Nanobody design against an HTH HARE-type domain-containing protein

The target was an HTH HARE-type domain-containing protein from Bacillota: MITQCEAIIEAFKELGGVQTHQEIANWVNKKYGPKWKDFSTPLADMVPVAKGGNKSSTVPDYFRVLERVERGKYRLLNDDI

The starting nanobody, numbered sequentially rather than by an antibody scheme, was: EVQLVESGGGVVQPGRSLRLSCAASGFTFSEHIMHWVRQAPGKGLEWIGWILSEGLTFYNPSLKSLVTISRDDSTNTLYLQMNSLRAEDTAIYYCARPSGDDPNGGLAYWGKGTLVTVSS

Structure prediction before any mutation:
């Protein structure tokens, strides 16, 4: 149905700003139910490889739309880059 | 059944603008990030961009100044606005949707495409 990456992106849009994996998981679980157990690995994998994202992850480049602000904290990249 | 049907392609002169449409059915359109992808003759697929509901978009950096993606969730329709078209924009243009069953988050559902030919 909906992908975890899509749900994560929606959560960042709705919450705004800098978020941790727990904050994203809480929002996603509230809206879609507890479909996914791990949010820390997907957030790290959704960072572009050039910005330190995991190059062996299967997350497609078009979903690598996060930046790491500091350890365990992420935000959406600017959509006007 | 998931269905995506592109329209609006055709022959246009260089420098002109064109708007493509993608009619979606068989799923909850507003829940999904929707994508545009193109394939020029003899070339591989080139990702254009995606849109989440209500205006969060990400674009291929090389195309960002030339395209705008929009959507109308009330009519289940995805749009691609292309401006200042060039001969290299000649391609089949597809709308596409990810599948939750794809472990890669890949695009599992595609339309048949609509051909855009930019020619004098």
């Amino acid at each position: 149905m909906i992908t975890q990456c899509e749900a994560i992106i929606e959560a960042f849009k709705e919450l705004g700003g800098v978020q941790t994996h727990q904050e994203i998981a809480n929002w996603v679980n509230k809206k879609y139910g507890p479909k996914w157990k791990d949010f820390s690995t997907p957030l790290a994998d959704m960072v572009p490889v050039a910005k330190g994202g995991n190059k062996s992850s299967t997350v497609p480049d078009y979903f690598r739309v996060l930046e790491r602000v500091e350890r365990g904290k992420y935000r959406l990249l600017n959509d006007d880059i | 059944e998931v269905q995506l049907v592109e329209s609006g392609g055709g022959v246009v002169q260089p420098g002109r603008s064109l708007r493509l449409s993608c009619a979606a059915s068989g799923f909850t359109f507003s829940e999904h990030i929707m994508h545009w992808v193109r394939q020029a003759p003899g070339k591989g697929l080139e990702w254009i961009g995606w849109i989440l509901s209500e205006g969060l978009t990400f674009y291929n950096p090389s195309l960002k100044s030339l395209v705008t993606i929009s959507r109308d969730d009330s009519t289940n329709t995805l749009y691609l606005q292309m401006n200042s078209l060039r001969a290299e924009d000649t391609a089949i243009y597809y709308c596409a949707r990810p599948s939750g069953d794809d472990p890669n988050g890949g695009l599992a559902y595609w339309g048949k495409g609509t051909l855009v030919t930019v020619s004098s």

All structures and effects described here were computed predictions of the interface, not measurements.

Round 1 swapped I to F at binder position 33 and T to I at 57. I33, in CDR1, lay against target E6, I9 and F63, while T57 grazed target D79. The prediction was essentially unchanged, and the starting design remained the reference. F33 kept the backbone hydrogen bond to target E6 but lost F63, so the ring apparently offered no better fit.

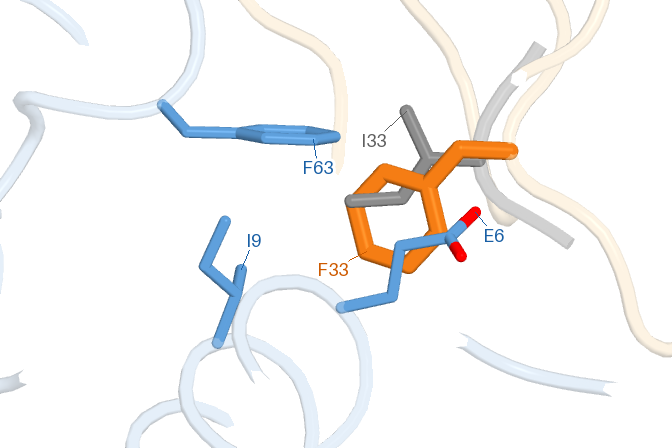
I to F at position 33 beside target E6, I9 and F63, with the old side chain gray, the new one orange and target residues blue. The close-ups each come from a single predicted structure, whose polar contacts are dashed; some don't hold up in repeat predictions, and the text doesn't count them.

Round 2 changed G to N at position 55 and P to V at 98. G55 had no stable target contact, and P98, in CDR3, touched target E6 and F63. A predicted gain made this the reference. N55 stayed uninvolved, while V98 added target T3 and Y62. Valine may have filled the space beside the aromatic rings better, though neither swap was tested alone.

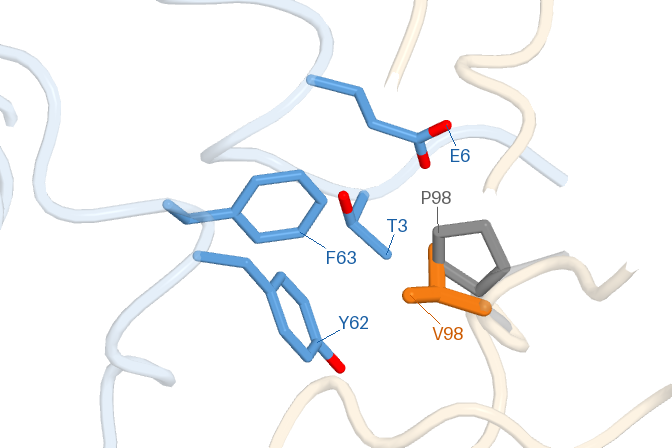
P to V at position 98, with target T3, E6, Y62 and F63.

Round 3 combined E to D at position 31 with F to G at 58. E31 brushed target I2, and F58, in CDR2, covered target V65, L77, N78, D79 and I81. The predicted loss was large. The binder could not be placed reliably, plausibly because glycine left a hydrophobic patch uncovered.

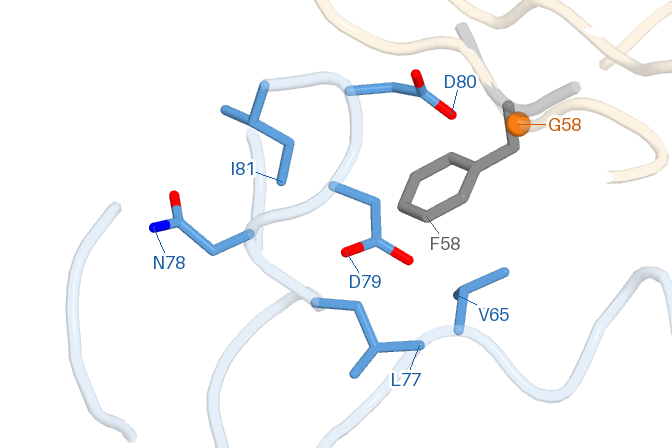
F to G at position 58, with target V65 and L77 through I81.

Round 4 swapped H to I at position 35, where histidine met target Y62 and F63. This alone brought a large predicted loss. Isoleucine reached only Y62, suggesting that a flat ring suited the aromatic pair better than a branched chain.

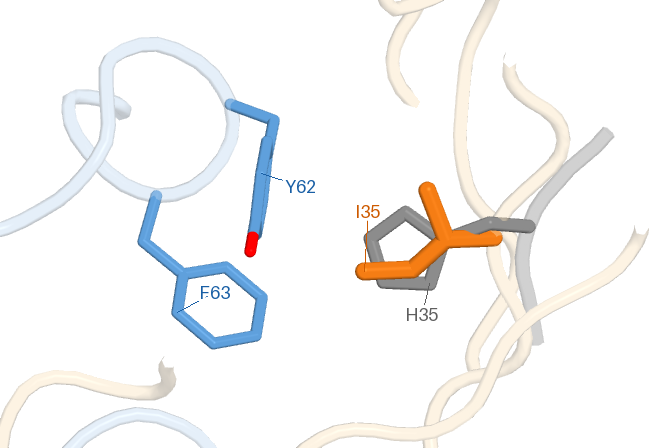
H to I at position 35, with target Y62 and F63.

Round 5 changed L to E at position 56 and G to F at 106. L56 rested on target K13 and L76, and G106 skimmed target Y62. A large predicted loss followed, with no dependable pose. Glutamate could in principle pair with K13, but lost nonpolar packing or a crowded CDR3 may have mattered more.

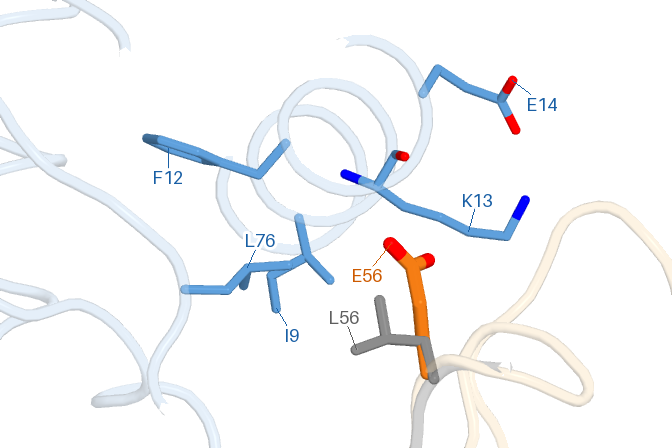
L to E at position 56, overlaid on the earlier pose near target K13 and L76.

In round 6 the swaps were Y to D at position 59 and N to D at 104. Y59 lightly touched target D79 and I81, while N104 lay against target T58. The pair produced a large predicted loss, even though D104 hydrogen-bonded to T58. Repulsion between binder D59 and the target's acidic tail was one possible cause.

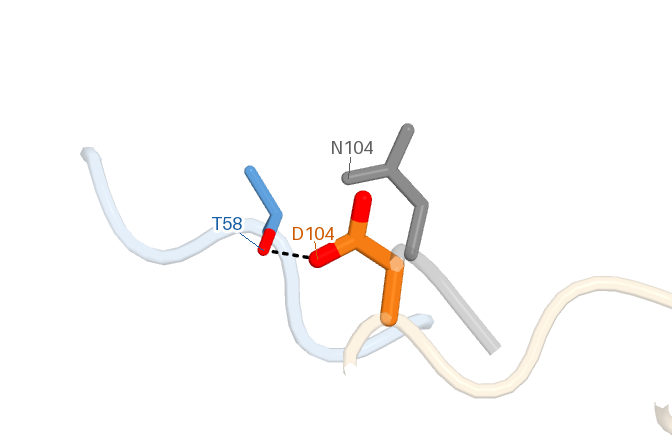
N to D at position 104, with target T58.

Round 7 swapped L to P at position 52 and S to M at 53. L52 contacted target I9 and E10, and S53 contacted target K13. The result was a large predicted loss and an uncertain pose. Proline may have distorted CDR2 while removing leucine's packing.

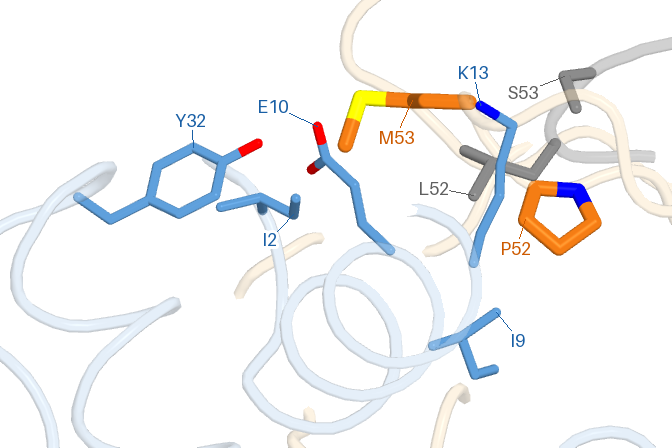
L to P at position 52 and S to M at 53, overlaid on the earlier pose near target I9, E10 and K13.

Round 8 changed V to R at position 98, which sat among target T3, E6, Y62 and F63. The predicted loss was large, and no reliable arrangement emerged. Arginine was probably too long and polar for this site, despite the nearby glutamate.

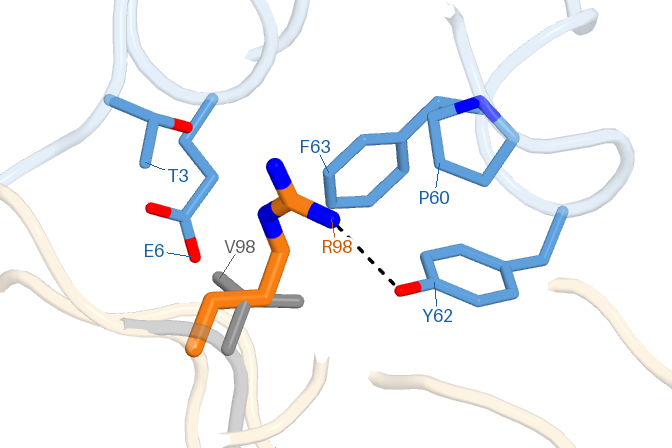
V to R at position 98, with target T3, E6, P60, Y62 and F63.

Round 9 changed H to R at position 32, which only grazed target M1, I2 and E6 in the reference. The swap gave a predicted gain and was carried forward. R32 formed a salt bridge with target E6 and a hydrogen bond to the backbone of target M1. Its length and charge likely turned a loose approach into a specific pairing.

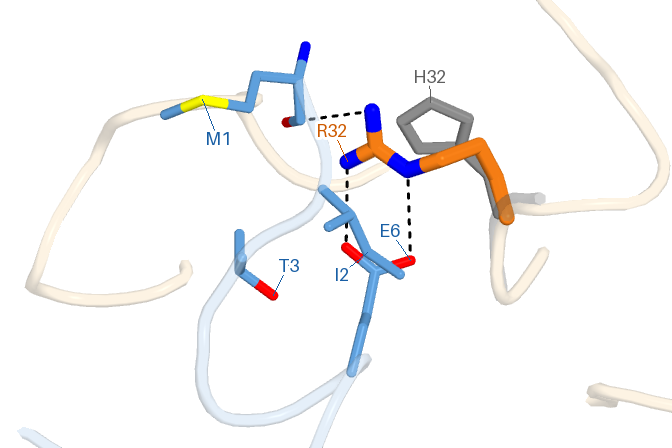
H to R at position 32, with target M1, I2, T3 and E6.

Round 10 paired I to H at position 33 with G to I at 106. I33 touched target E6, I9 and F63, and G106 brushed target Y62. There was a large predicted loss. H33 retained only packing against E6, without the backbone hydrogen bond, and binder W50 lost target F63. A polar ring may have disrupted this hydrophobic cluster, although I106 could have contributed.

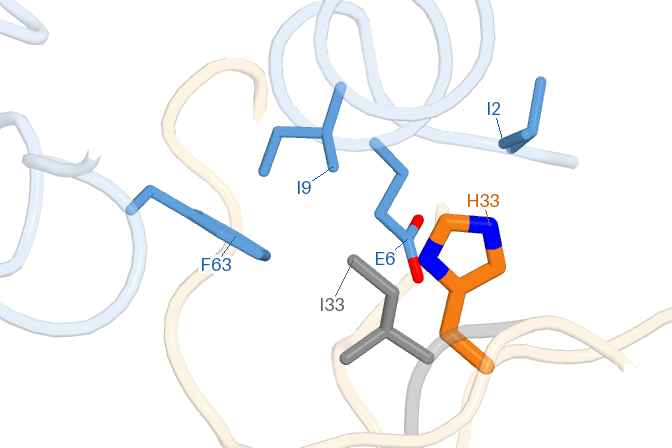
I to H at position 33, with target I2, E6, I9 and F63.

Round 11 swapped S to R at position 99 and G to P at 106, residues in marginal contact with target T3 and Y62, respectively. The outcome was a predicted loss. Both contacts stayed marginal, but binder H35 lost target F63 while binder N104 picked up target T58 and V59, hinting at a reshaped CDR3.

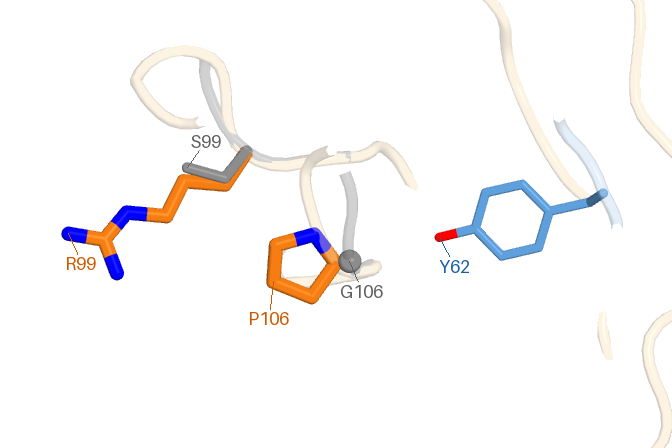
S to R at position 99 and G to P at 106, with target Y62.

Round 12 changed F to Y at position 58 and V back to P at 98. F58 lay on target V65 and L77, and V98 on target E6, Y62 and F63. The prediction held about level, so the reference stood. Y58 touched target V65 and I81 and hydrogen-bonded to the L77 backbone, while P98 gave up Y62. The two effects may have offset each other.

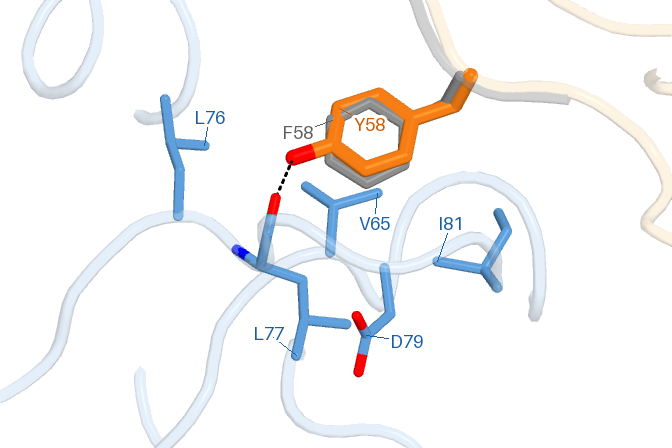
F to Y at position 58, with target V65, L77 and I81.

Round 13 combined F to L at position 58 with G to H at 100. F58 covered target V65 and L77, and G100 skimmed target M1 and T3. A large loss was predicted. L58 met target Y62 instead, binder W50 lost V65, and H100 remained peripheral. Leucine seemed unable to stand in for an aromatic ring, though its effect was not isolated.

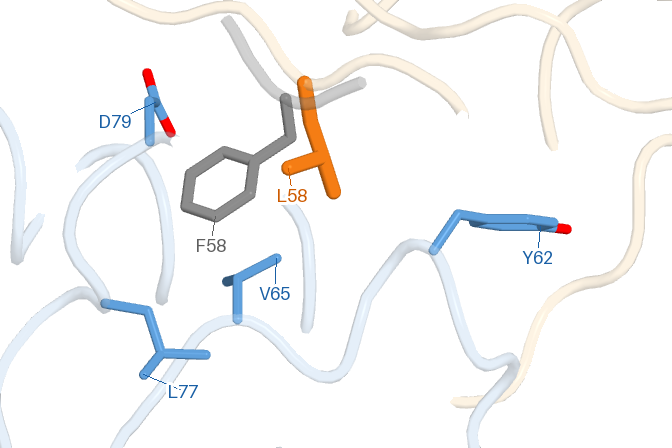
F to L at position 58, with target Y62, V65, L77 and D79.

Round 14 swapped V to Y at position 98 and G to Y at 100. V98 touched target E6, Y62 and F63, while G100 grazed target M1 and T3. Together they gave a large predicted loss. Both tyrosines reached T3, and Y98 added target P60 but left E6. Binder G105 also lost its backbone hydrogen bond to Y62, suggesting that the bulk displaced the loop.

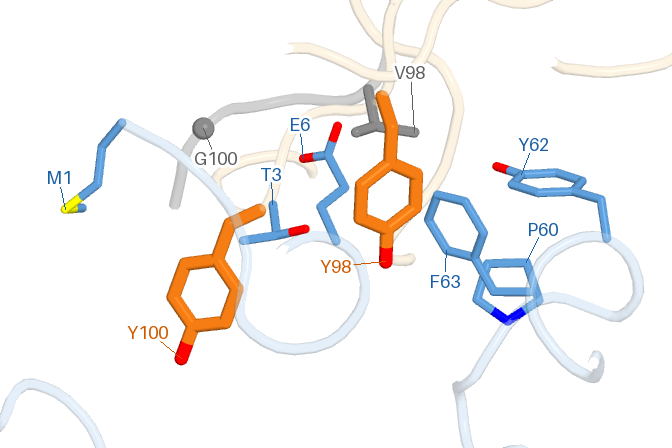
V to Y at position 98 and G to Y at 100, with target M1, T3, E6, P60, Y62 and F63.

Round 15 changed S to G at position 53 and N to H at 104. S53 leaned on target K13, and N104 only brushed target T58 and P60. With a predicted gain, this became the reference. H104 packed against T58 and hydrogen-bonded to it, while G53 largely released K13. The hydrogen bond to the target M1 backbone passed from binder R32 to G100. Firmer anchoring of CDR3 may have helped, but the credit could not be divided between the swaps.

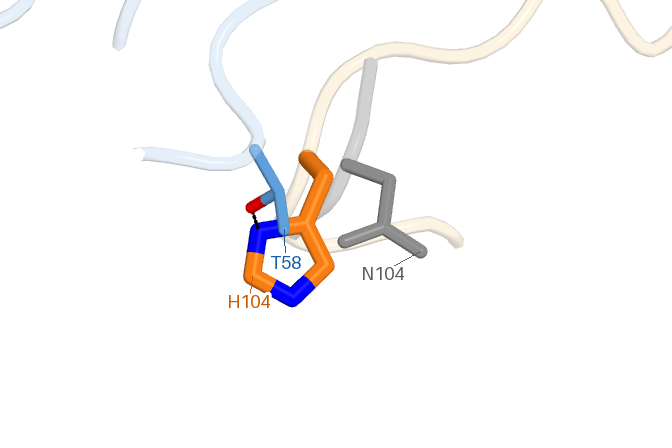
N to H at position 104, with target T58.

Round 16 paired L to Y at position 52 with L to V at 107. L52 spanned target I9, E10 and K13, and L107 touched target Y62. The predicted loss was large. Y52 no longer met I9, and the shorter V107 had no consistent contact, so weaker hydrophobic packing at either site was a likely cause.

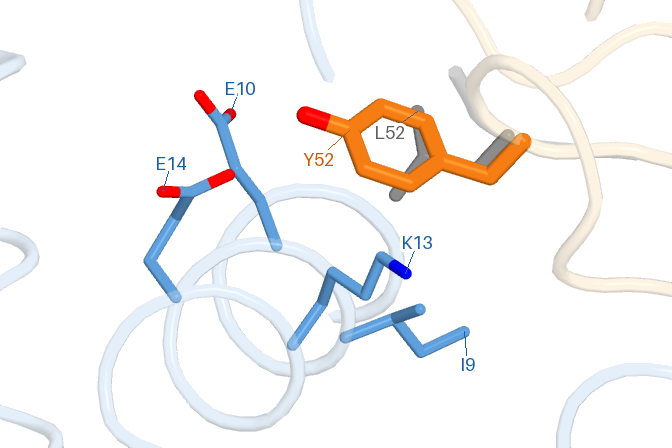
L to Y at position 52, with target I9, E10, K13 and E14.

Round 17 swapped I to R at position 33 and Y to R at 59. I33 sat against target E6, I9 and F63, whereas Y59 had no lasting contact. This brought a large predicted loss, with no trustworthy pose. Burying a charge beside I9 and F63 was a plausible explanation.

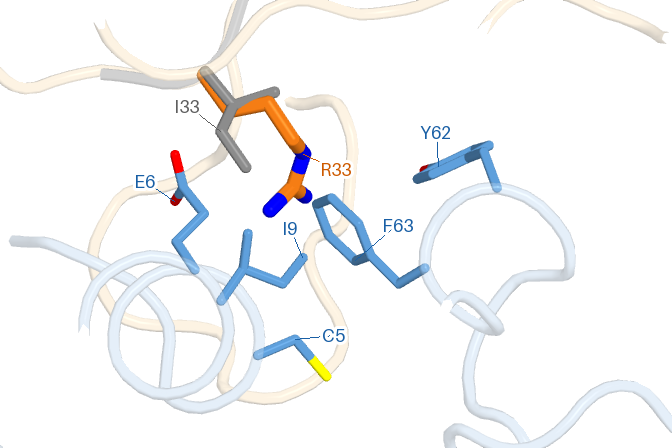
I to R at position 33, overlaid on the earlier pose near target E6, I9 and F63.

The best design came from round 15 and showed a large predicted gain over the start. It carried H to R at position 32, S to G at 53, G to N at 55, P to V at 98 and N to H at 104: EVQLVESGGGVVQPGRSLRLSCAASGFTFSERIMHWVRQAPGKGLEWIGWILGENLTFYNPSLKSLVTISRDDSTNTLYLQMNSLRAEDTAIYYCARVSGDDPHGGLAYWGKGTLVTVSS

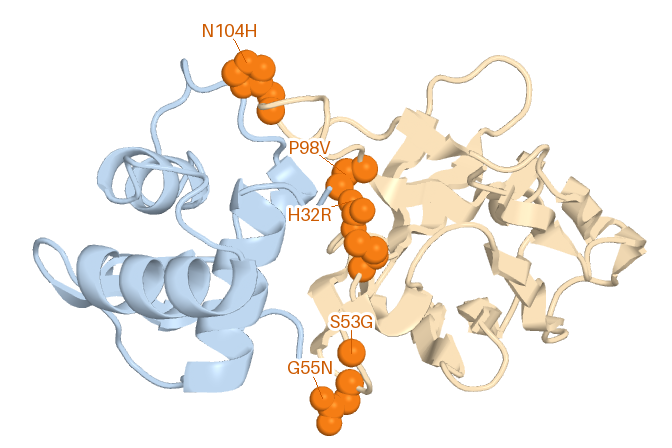
The final complex, with the target pale blue, the binder pale orange and side chains that differ from the start as orange spheres.

Overall, the predictions favored a close-fitting, mostly hydrophobic surface over target I9, Y62 and F63. The binder supplied it through nonpolar I33, L52 and L107, the ring of H35, a compact residue such as V98, and W47 and W50, which were never varied. Alongside, they favored an aromatic ring at binder position 58 over target V65, and L56 against target K13 and L76. The preferred polar contacts were binder R32 to target E6, binder H104 to target T58, and backbone hydrogen bonds from binder I33, G100 and G105.

Single swaps argued against isoleucine at binder position 35 and arginine at 98. Paired swaps, with less certain attribution, argued against polar or charged residues at 33, proline or tyrosine at 52, acids at 56 or 59, losing the ring at 58, tyrosine at 98, shortening L107, and replacing the CDR3 glycines at 100 and 106.